# Minibinder variants against a Niabella DUF4468 domain-containing protein

The target is a DUF4468 domain-containing protein from Niabella, or possibly one domain of it.

Target sequence: MKKILTILTLAITTGSVFAQKAQEGRIQYKKTDQPAILITYNYPPEVVDNALKAKMADLRLTGQSNRGFLVYKNSVIPSITSSKLDYSFKTEQQGSKGNEKTTLYLLMEGSGNISGDAVVLASRAKAFLEDLSSNVTRSNTIFQIKKQEAIMVDEEKKLKTLQDAYSALDQKVKAQEKIVASQKSVLDDLKAK

Starting binder sequence: MSALNRQILEVFGRYLRALRRIERMLVRAARERGNEKAARKIRAQFRRRIRQLREQVERALRA

Predicted starting complex, target first:
Amino acid sequence: MKKILTILTLAITTGSVFAQKAQEGRIQYKKTDQPAILITYNYPPEVVDNALKAKMADLRLTGQSNRGFLVYKNSVIPSITSSKLDYSFKTEQQGSKGNEKTTLYLLMEGSGNISGDAVVLASRAKAFLEDLSSNVTRSNTIFQIKKQEAIMVDEEKKLKTLQDAYSALDQKVKAQEKIVASQKSVLDDLKAK
Amino acid sequence: MSALNRQILEVFGRYLRALRRIERMLVRAARERGNEKAARKIRAQFRRRIRQLREQVERALRA
């Protein structure tokens, strides 16, 4: 007998045993190959996107989608710099179904007004992406709960259908039992002659 | 409280309500068949699972 409880085994994984390291790289942006900071998380793109958006919402920032990038114009990310920059993010899926990884790219476009060490700015951007890992883990918890809820809603509908069919059959059996009992009474009356 | 922690609490609340609905349906079906032993087993299984899930969610909220 299959039990609904076996489908309730929620795989809320504790995938925080490996450290994620951000690195410098390049990505095509505005038809040119541009420097970016990037990190790979072992989670689907939806999980990473939602984690990023939630982090930016905590900073009271709202981004705009533009050609596959999520763009936060004229924005301050205090852990990176107190200056306003244009921050552009892109998620790219790596790997295949069942083994999804997501690379998150970050580009920083300044107005050219930031004095200071580009190495320090890159270092702080790396730290921002590495610190996002806890949001990614929490986003995955939400993602897994929502997936499990969808499965349960579907199984609840199937169960209701089966219960309705059982009830309908039970009603027919009880009606037939009454008919048989009635005919037995008729037969008994005829035998008393 | 962070936006994500609020969302965790919201989706978990919905999930618990769905679990309790299914539990009630299964318990009622067992009782309608006169099988109180099955009804008690179903309730115990759901209570155990809900406790385990709550612990997992609380760990996630603290991370």

All structures and binding outcomes described here are computed predictions, not measurements.

1. In the binder's first helix, Leu4 rests against target Ala54, Asn135 and Arg138, and Val11 against target Ile142, Ile145 and Lys146. Would you expect p.Leu4Glu + p.Val11Ile to make a stronger or weaker binder? Much weaker, by prediction. The candidate cannot be placed on the target with confidence, so its contacts are unknown. A charge in a packed site or extra bulk at position 11 could be responsible. The starting design remains the running best.

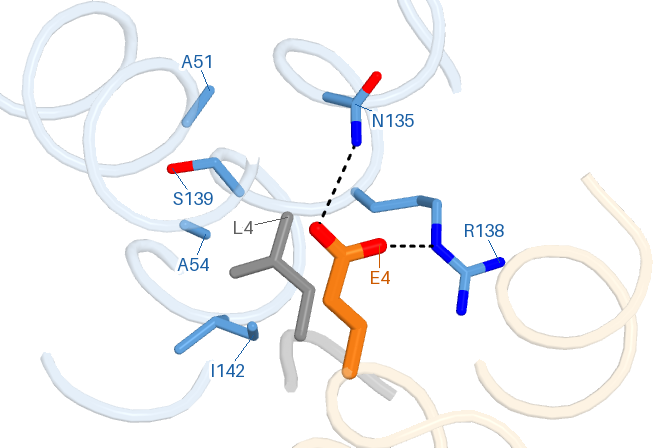
The site of p.Leu4Glu, with the old side chain gray, the new one orange, and target residues including Ala54, Asn135 and Arg138 blue. Here and below, any dashes link polar atoms that lie close in one sampled model; the text follows the consensus of the predictions, so the two can differ.

2. Does p.Leu4Tyr, which replaces the same leucine beside target Ala54, Asn135 and Arg138, make the binder hold on more tightly? Seemingly not; its predicted grip loosens greatly. Again no reliable bound arrangement emerges. Tyrosine is uncharged, which suggests that size and shape matter in this spot between target helices. Binder Leu4 stays.

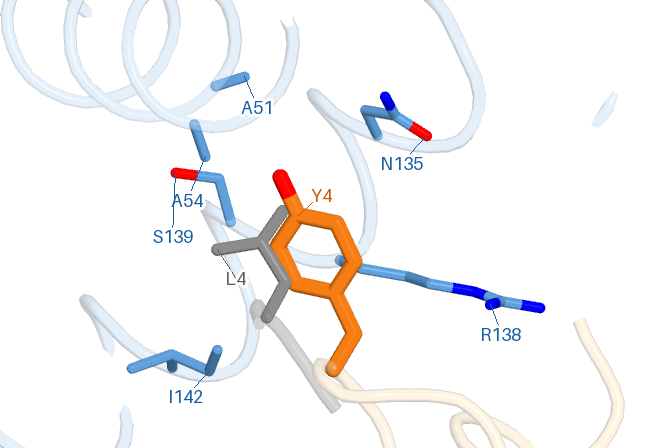
The p.Leu4Tyr mutation among target Ala54, Asn135, Arg138 and Ile142.

3. Consider p.Leu26Glu, further along the first helix, where the leucine touches target Leu159. Does it raise, lower or preserve binding? It roughly preserves predicted binding. The glutamate still meets target Leu159 and also reaches Met1. Its carbon stem can probably do the packing while its charge stays exposed to water. The mutation is not carried forward.

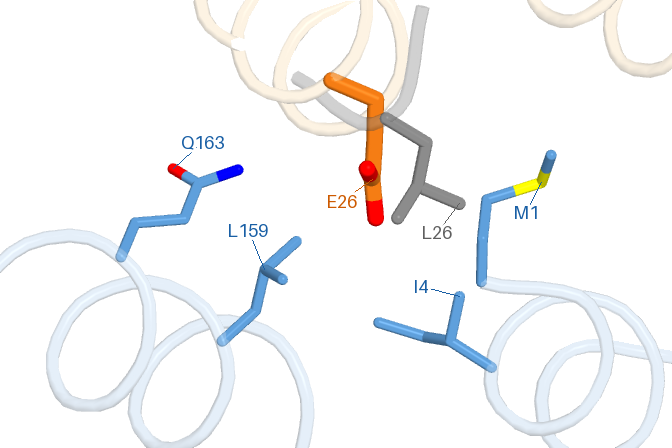
The p.Leu26Glu mutation with target Met1, Ile4, Leu159 and Gln163.

4. Binder Arg14, in the first helix, lies against target Glu149 and forms a salt bridge with it. How does p.Arg14Lys change affinity? It probably raises it, according to the prediction. The lysine only grazes target Glu149, and the bridge is gone. Elsewhere, binder Ala3 meets target Ala54, binder Gln7 hydrogen-bonds to target Asn50, and the contacts around target Arg138 rearrange. The binder may settle a little differently, but the local contacts do not explain the gain. This candidate becomes the running best.

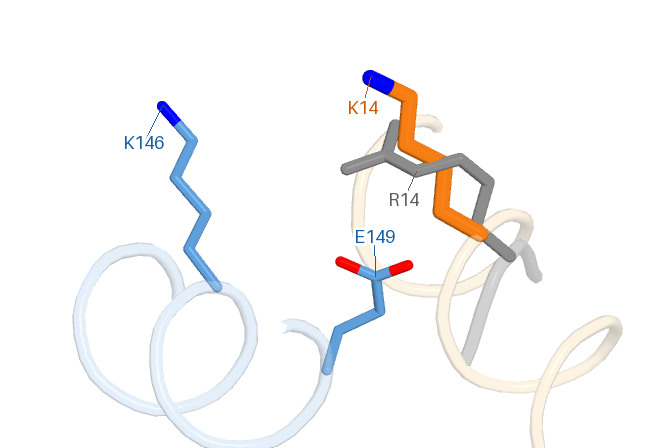
The p.Arg14Lys mutation beside target Lys146 and Glu149.

5. Binder Asn5, in the first helix, hydrogen-bonds to target Arg138, and binder Ala60, in the second, makes a backbone hydrogen bond to the same residue. How would you characterise the impact of p.Asn5Glu + p.Ala60Asp on the bound state? The modelled bound state is strongly destabilised. Binder Glu5 forms a salt bridge with target Arg138 and binder Asp60 keeps the backbone bond, but binder Ala3 and Gln7 lose their links to target Ala54 and Asn50. Drawing acidic groups out of water may cost more than the bridge repays, though neither mutation can be singled out. Both are dropped.

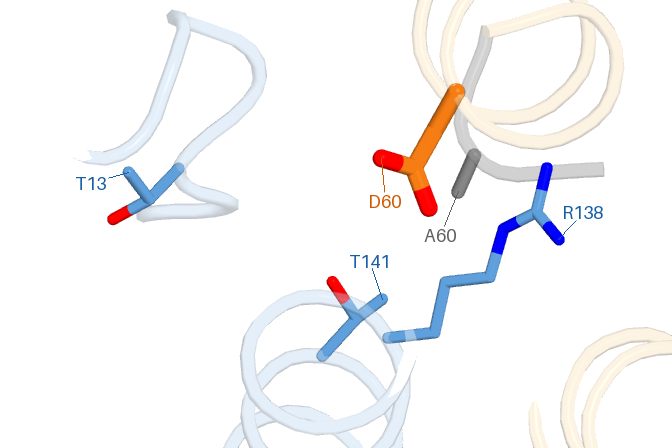
The p.Ala60Asp mutation with target Thr13, Arg138 and Thr141.

6. Binder Arg21, in the first helix, leans on target Glu156 and pairs with its charge. With p.Arg21Tyr, would you call the result a stronger or weaker binder? Weaker, in the prediction. Tyrosine still touches target Glu156 but cannot form the salt bridge, and binder Ile22 and Met25 lose some packing. The missing charge pair is a likely cause, and binder Arg21 stays.

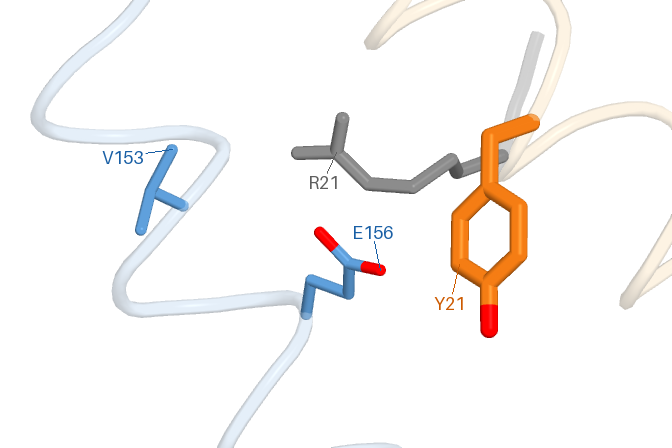
The p.Arg21Tyr mutation beside target Val153 and Glu156.

7. Binder Gln56, in the second helix, only brushes target Leu10 and Ile12. Does the p.Gln56Leu variant hold the target more tightly? Seemingly yes, as modelled. The leucine settles against target Ile12 and Thr141. A nonpolar side chain probably suits these carbon-rich neighbours better than an amide, which prefers water or a hydrogen-bonding partner. The mutation joins p.Arg14Lys in the running best.

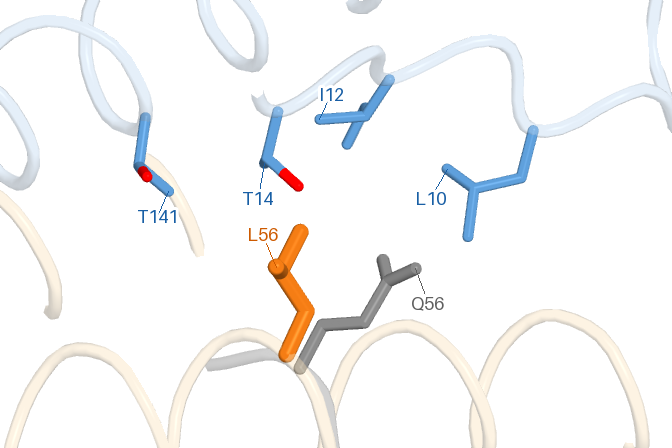
The p.Gln56Leu mutation among target Leu10, Ile12, Thr14 and Thr141.

8. Consider p.Tyr15Leu + p.Arg49Met. Binder Tyr15, in the first helix, contacts target Leu10, Ile145, Gln148, Glu149 and Met152. Binder Arg49, in the second, touches target Leu8 and Leu10 and hydrogen-bonds to the former's backbone. Does the pair raise, lower or preserve binding? It raises predicted binding. Binder Leu15 keeps target Ile145, Gln148 and Glu149, binder Met49 meets target Ile4, and binder Leu53 now reaches target Ile145. Smaller, nonpolar side chains may let the helices fit this largely hydrophobic surface better, but the credit cannot be divided. Both mutations enter the running best.

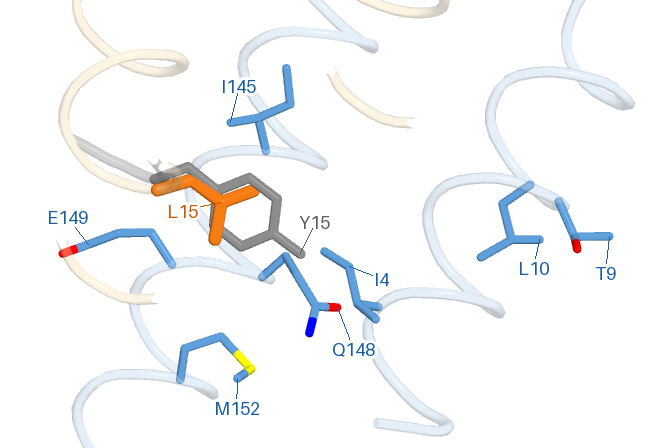
The p.Tyr15Leu mutation with target Leu10, Ile145, Gln148, Glu149 and Met152.

9. Binder Val11 sits among target Ile142, Ile145 and Lys146, while binder Leu56 now lies on target Thr141 and Ile145. How does p.Val11Asp + p.Leu56Val change affinity? It is predicted to lower it sharply. The aspartate forms a salt bridge with target Lys146 but leaves both isoleucines, and the new valine touches target Ile12 instead of the leucine's partners. Binder Leu53 also loses target Ile145. Uncovering this hydrophobic patch is a plausible cause, to which either mutation could contribute. Neither is kept.

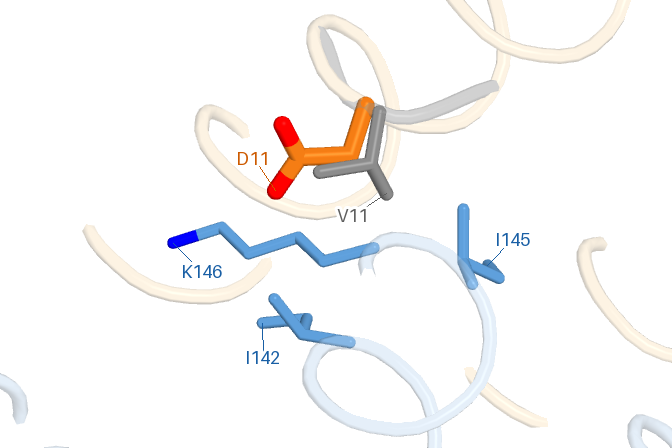
The p.Val11Asp mutation facing target Ile142, Ile145 and Lys146.

10. In the binder's second helix, Lys41 has no lasting contact with the target, and Met49 touches target Ile4. What is the impact of p.Lys41Glu + p.Met49Tyr on the bound state? Its computed stability is essentially unaltered. Binder Glu41 also finds no steady partner. The tyrosine lies along target Leu8, Thr9 and Leu10 and hydrogen-bonds to target Gln148, while binder Leu56 loses target Ile145. The gains and losses may cancel, and the running best stands.

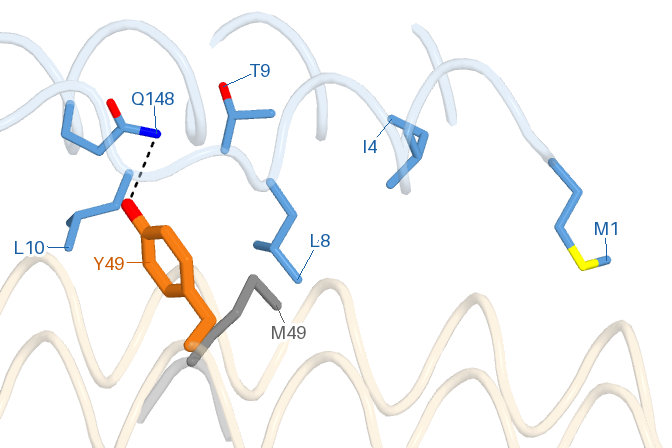
The p.Met49Tyr mutation with target Ile4, Leu8, Thr9, Leu10 and Gln148.

11. Binder Lys14 now rests on target Glu149, while Asn35, in the loop between the binder's helices, has no regular target partner. Would p.Lys14Arg + p.Asn35Asp give a stronger or weaker binder? Neither; predicted binding is comparable to before. Arginine restores the salt bridge to target Glu149, and the loop residue remains unengaged. Lysine's earlier advantage is not evident in this setting, for reasons the contacts do not reveal. Neither mutation is adopted.

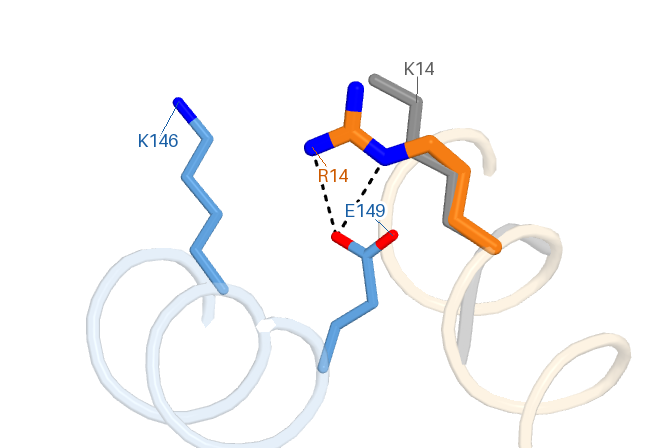
The p.Lys14Arg mutation beside target Lys146 and Glu149.

12. Binder Gln52, in the second helix, makes no consistent contact with the target. Does p.Gln52Ile tighten the binder's hold? Seemingly not; its modelled grip stays similar. The isoleucine does reach target Leu8, but extra packing on this N-terminal stretch of the target may be worth little. The running best keeps its glutamine.

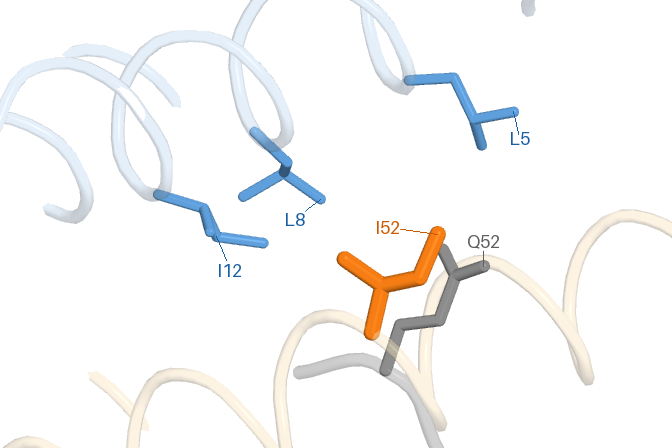
The p.Gln52Ile mutation near target Leu5, Leu8 and Ile12.

13. Consider p.Gln7Leu, in the first helix, where the glutamine hydrogen-bonds to target Asn50 and lies against target Ile142. Does it raise, lower or preserve binding? It lowers predicted binding. Leucine keeps the contact with target Ile142, but its side chain cannot hydrogen-bond. Among other shifts, binder Asn5 loses its bond to target Arg138. Glutamine probably suits this site because it offers both packing and a polar tip, and it is retained.

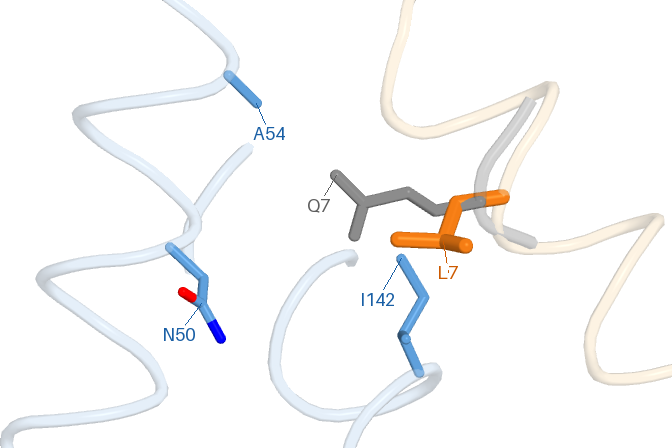
The p.Gln7Leu mutation with target Asn50, Ala54 and Ile142.

14. Binder Ala3, near the start of the first helix, touches target Ala54 and makes a backbone hydrogen bond to target Asp58. How does p.Ala3Trp change affinity? It probably lowers it, going by the prediction. Tryptophan keeps both contacts and adds target Ala57. However, binder Gln7 loses its bond to target Asn50, and binder Phe46 and Met49 part from target Met1 and Ile4. The bulky ring may nudge the binder out of position, and the alanine stays.

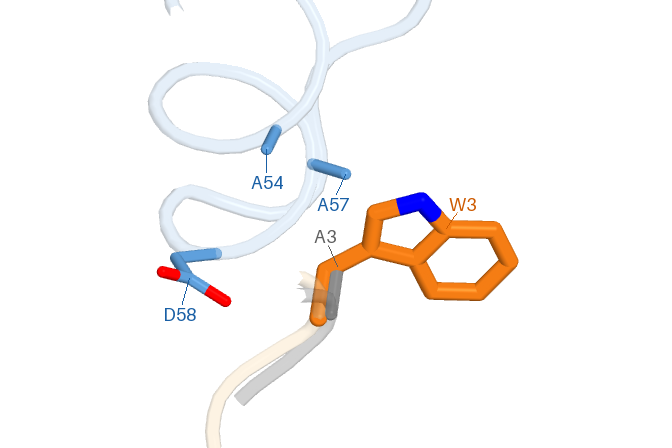
The p.Ala3Trp mutation beside target Ala54, Ala57 and Asp58.

15. How would you characterise the impact of p.Val11Asp alone, replacing the valine that meets target Ile142, Ile145 and Lys146? The predicted bound state is greatly destabilised. The aspartate touches target Ile145 and Lys146 without a salt bridge and loses target Ile142. Binder Ala3 comes away from the target, and binder Gln7 loses its hydrogen bond. A charge against the isoleucines is probably costly. This mutation could account for the loss in candidate 9, although the effect of p.Leu56Val alone remains unknown. Binder Val11 stays.

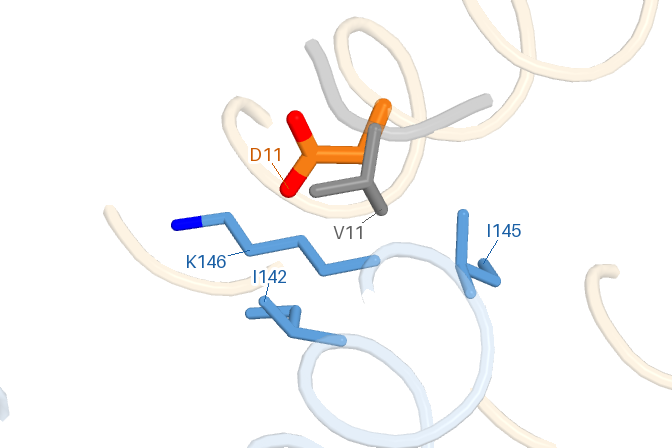
The p.Val11Asp mutation among target Ile142, Ile145 and Lys146.

16. If p.Lys14His replaces the lysine lying against target Glu149, would you call the result a stronger or weaker binder? Neither; it is computed to be comparable. Histidine touches the same glutamate. Because histidine is mostly uncharged at neutral pH, the result suggests that this position does not need a positive charge. The running best is unchanged.

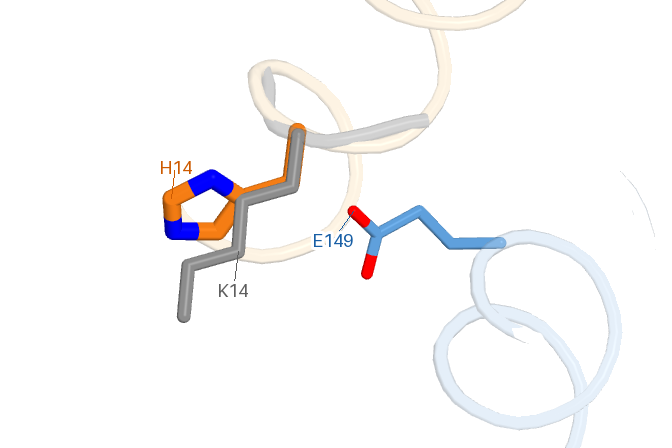
The p.Lys14His mutation next to target Glu149.

17. Binder Ile22, in the first helix, sits against target Met152 and Glu156. Does the p.Ile22Val variant hold on more tightly? Seemingly not; its expected grip is much the same. Valine keeps both partners, although binder Met25 loses its backbone bond to target Gln163 and binder Phe46 leaves target Met1. The smaller branched side chain appears sufficient here, but it is not carried forward.

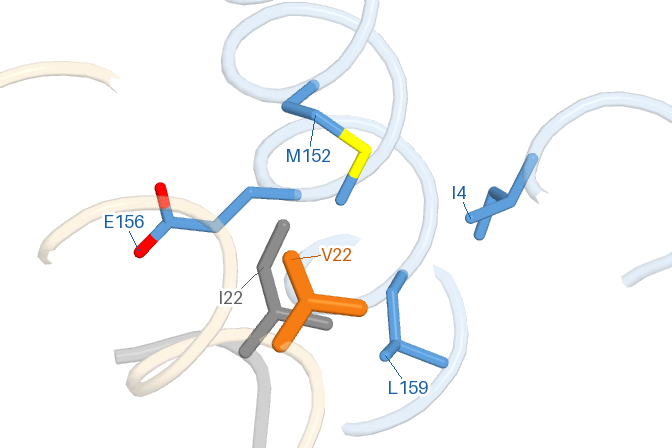
The p.Ile22Val mutation with target Ile4, Met152, Glu156 and Leu159.

18. Consider p.Lys14Arg by itself, at the lysine that touches target Glu149. Does it raise, lower or preserve binding? It preserves it, as far as the prediction shows. The salt bridge to target Glu149 returns without a clear benefit, as in candidate 11. Water may compete well enough for these charges that pairing them earns little. Binder Lys14 stays.

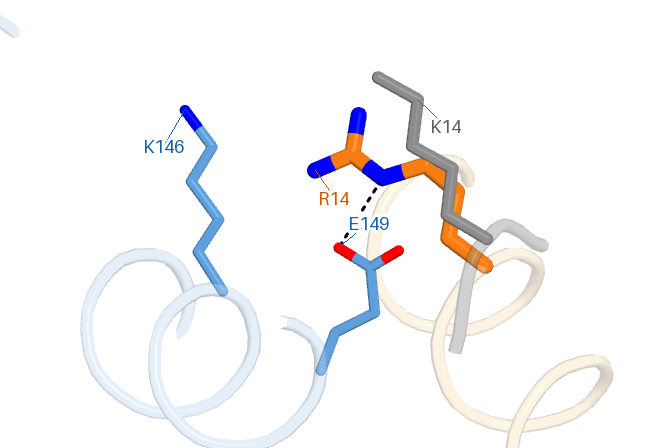
The p.Lys14Arg mutation with target Lys146 and Glu149.

The best design overall is candidate 8, which carries p.Arg14Lys + p.Tyr15Leu + p.Arg49Met + p.Gln56Leu. It is predicted to bind far better than the starting design, and its interface is modelled with confidence.

Final binder sequence: MSALNRQILEVFGKLLRALRRIERMLVRAARERGNEKAARKIRAQFRRMIRQLRELVERALRA

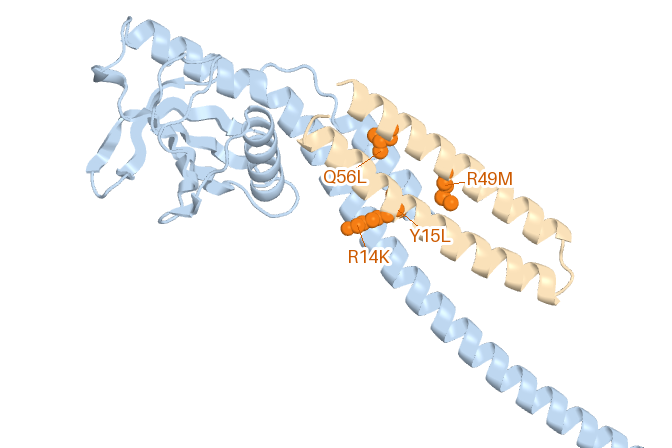
The whole final complex, with the target pale blue, the binder pale orange and the side chains that differ from the start as orange spheres.

The predictions favour a binder that covers the target helix around Thr141, Ile142 and Ile145 with moderately sized nonpolar side chains. Binder Ile8, Val11, Leu15, Leu53 and Leu56 provide that cover, while binder Leu4 fits between target Ala54, Asn135 and Arg138. On the binder, leucine is preferred to glutamine at position 56, and Leu15 with Met49 is favoured as a pair.

Around this core, the predictions favour a small residue at binder position 3, a glutamine at position 7 that bonds to target Asn50, and an arginine at position 21 that pairs with target Glu156. Other binder sites are more forgiving. In the final design, lysine, arginine and histidine fare alike at position 14, and valine at 22 or isoleucine at 52 changes little, as does glutamate at 26 in the starting design.

The predictions disfavour aspartate at binder position 11, tyrosine at 4 or 21, tryptophan at 3 and leucine at 7, along with the pairs p.Leu4Glu + p.Val11Ile and p.Asn5Glu + p.Ala60Asp. An added salt bridge or extra contact does not by itself promise tighter predicted binding, so the safer course is to keep the hydrophobic patch covered and the polar links to target Asn50 and Glu156 intact.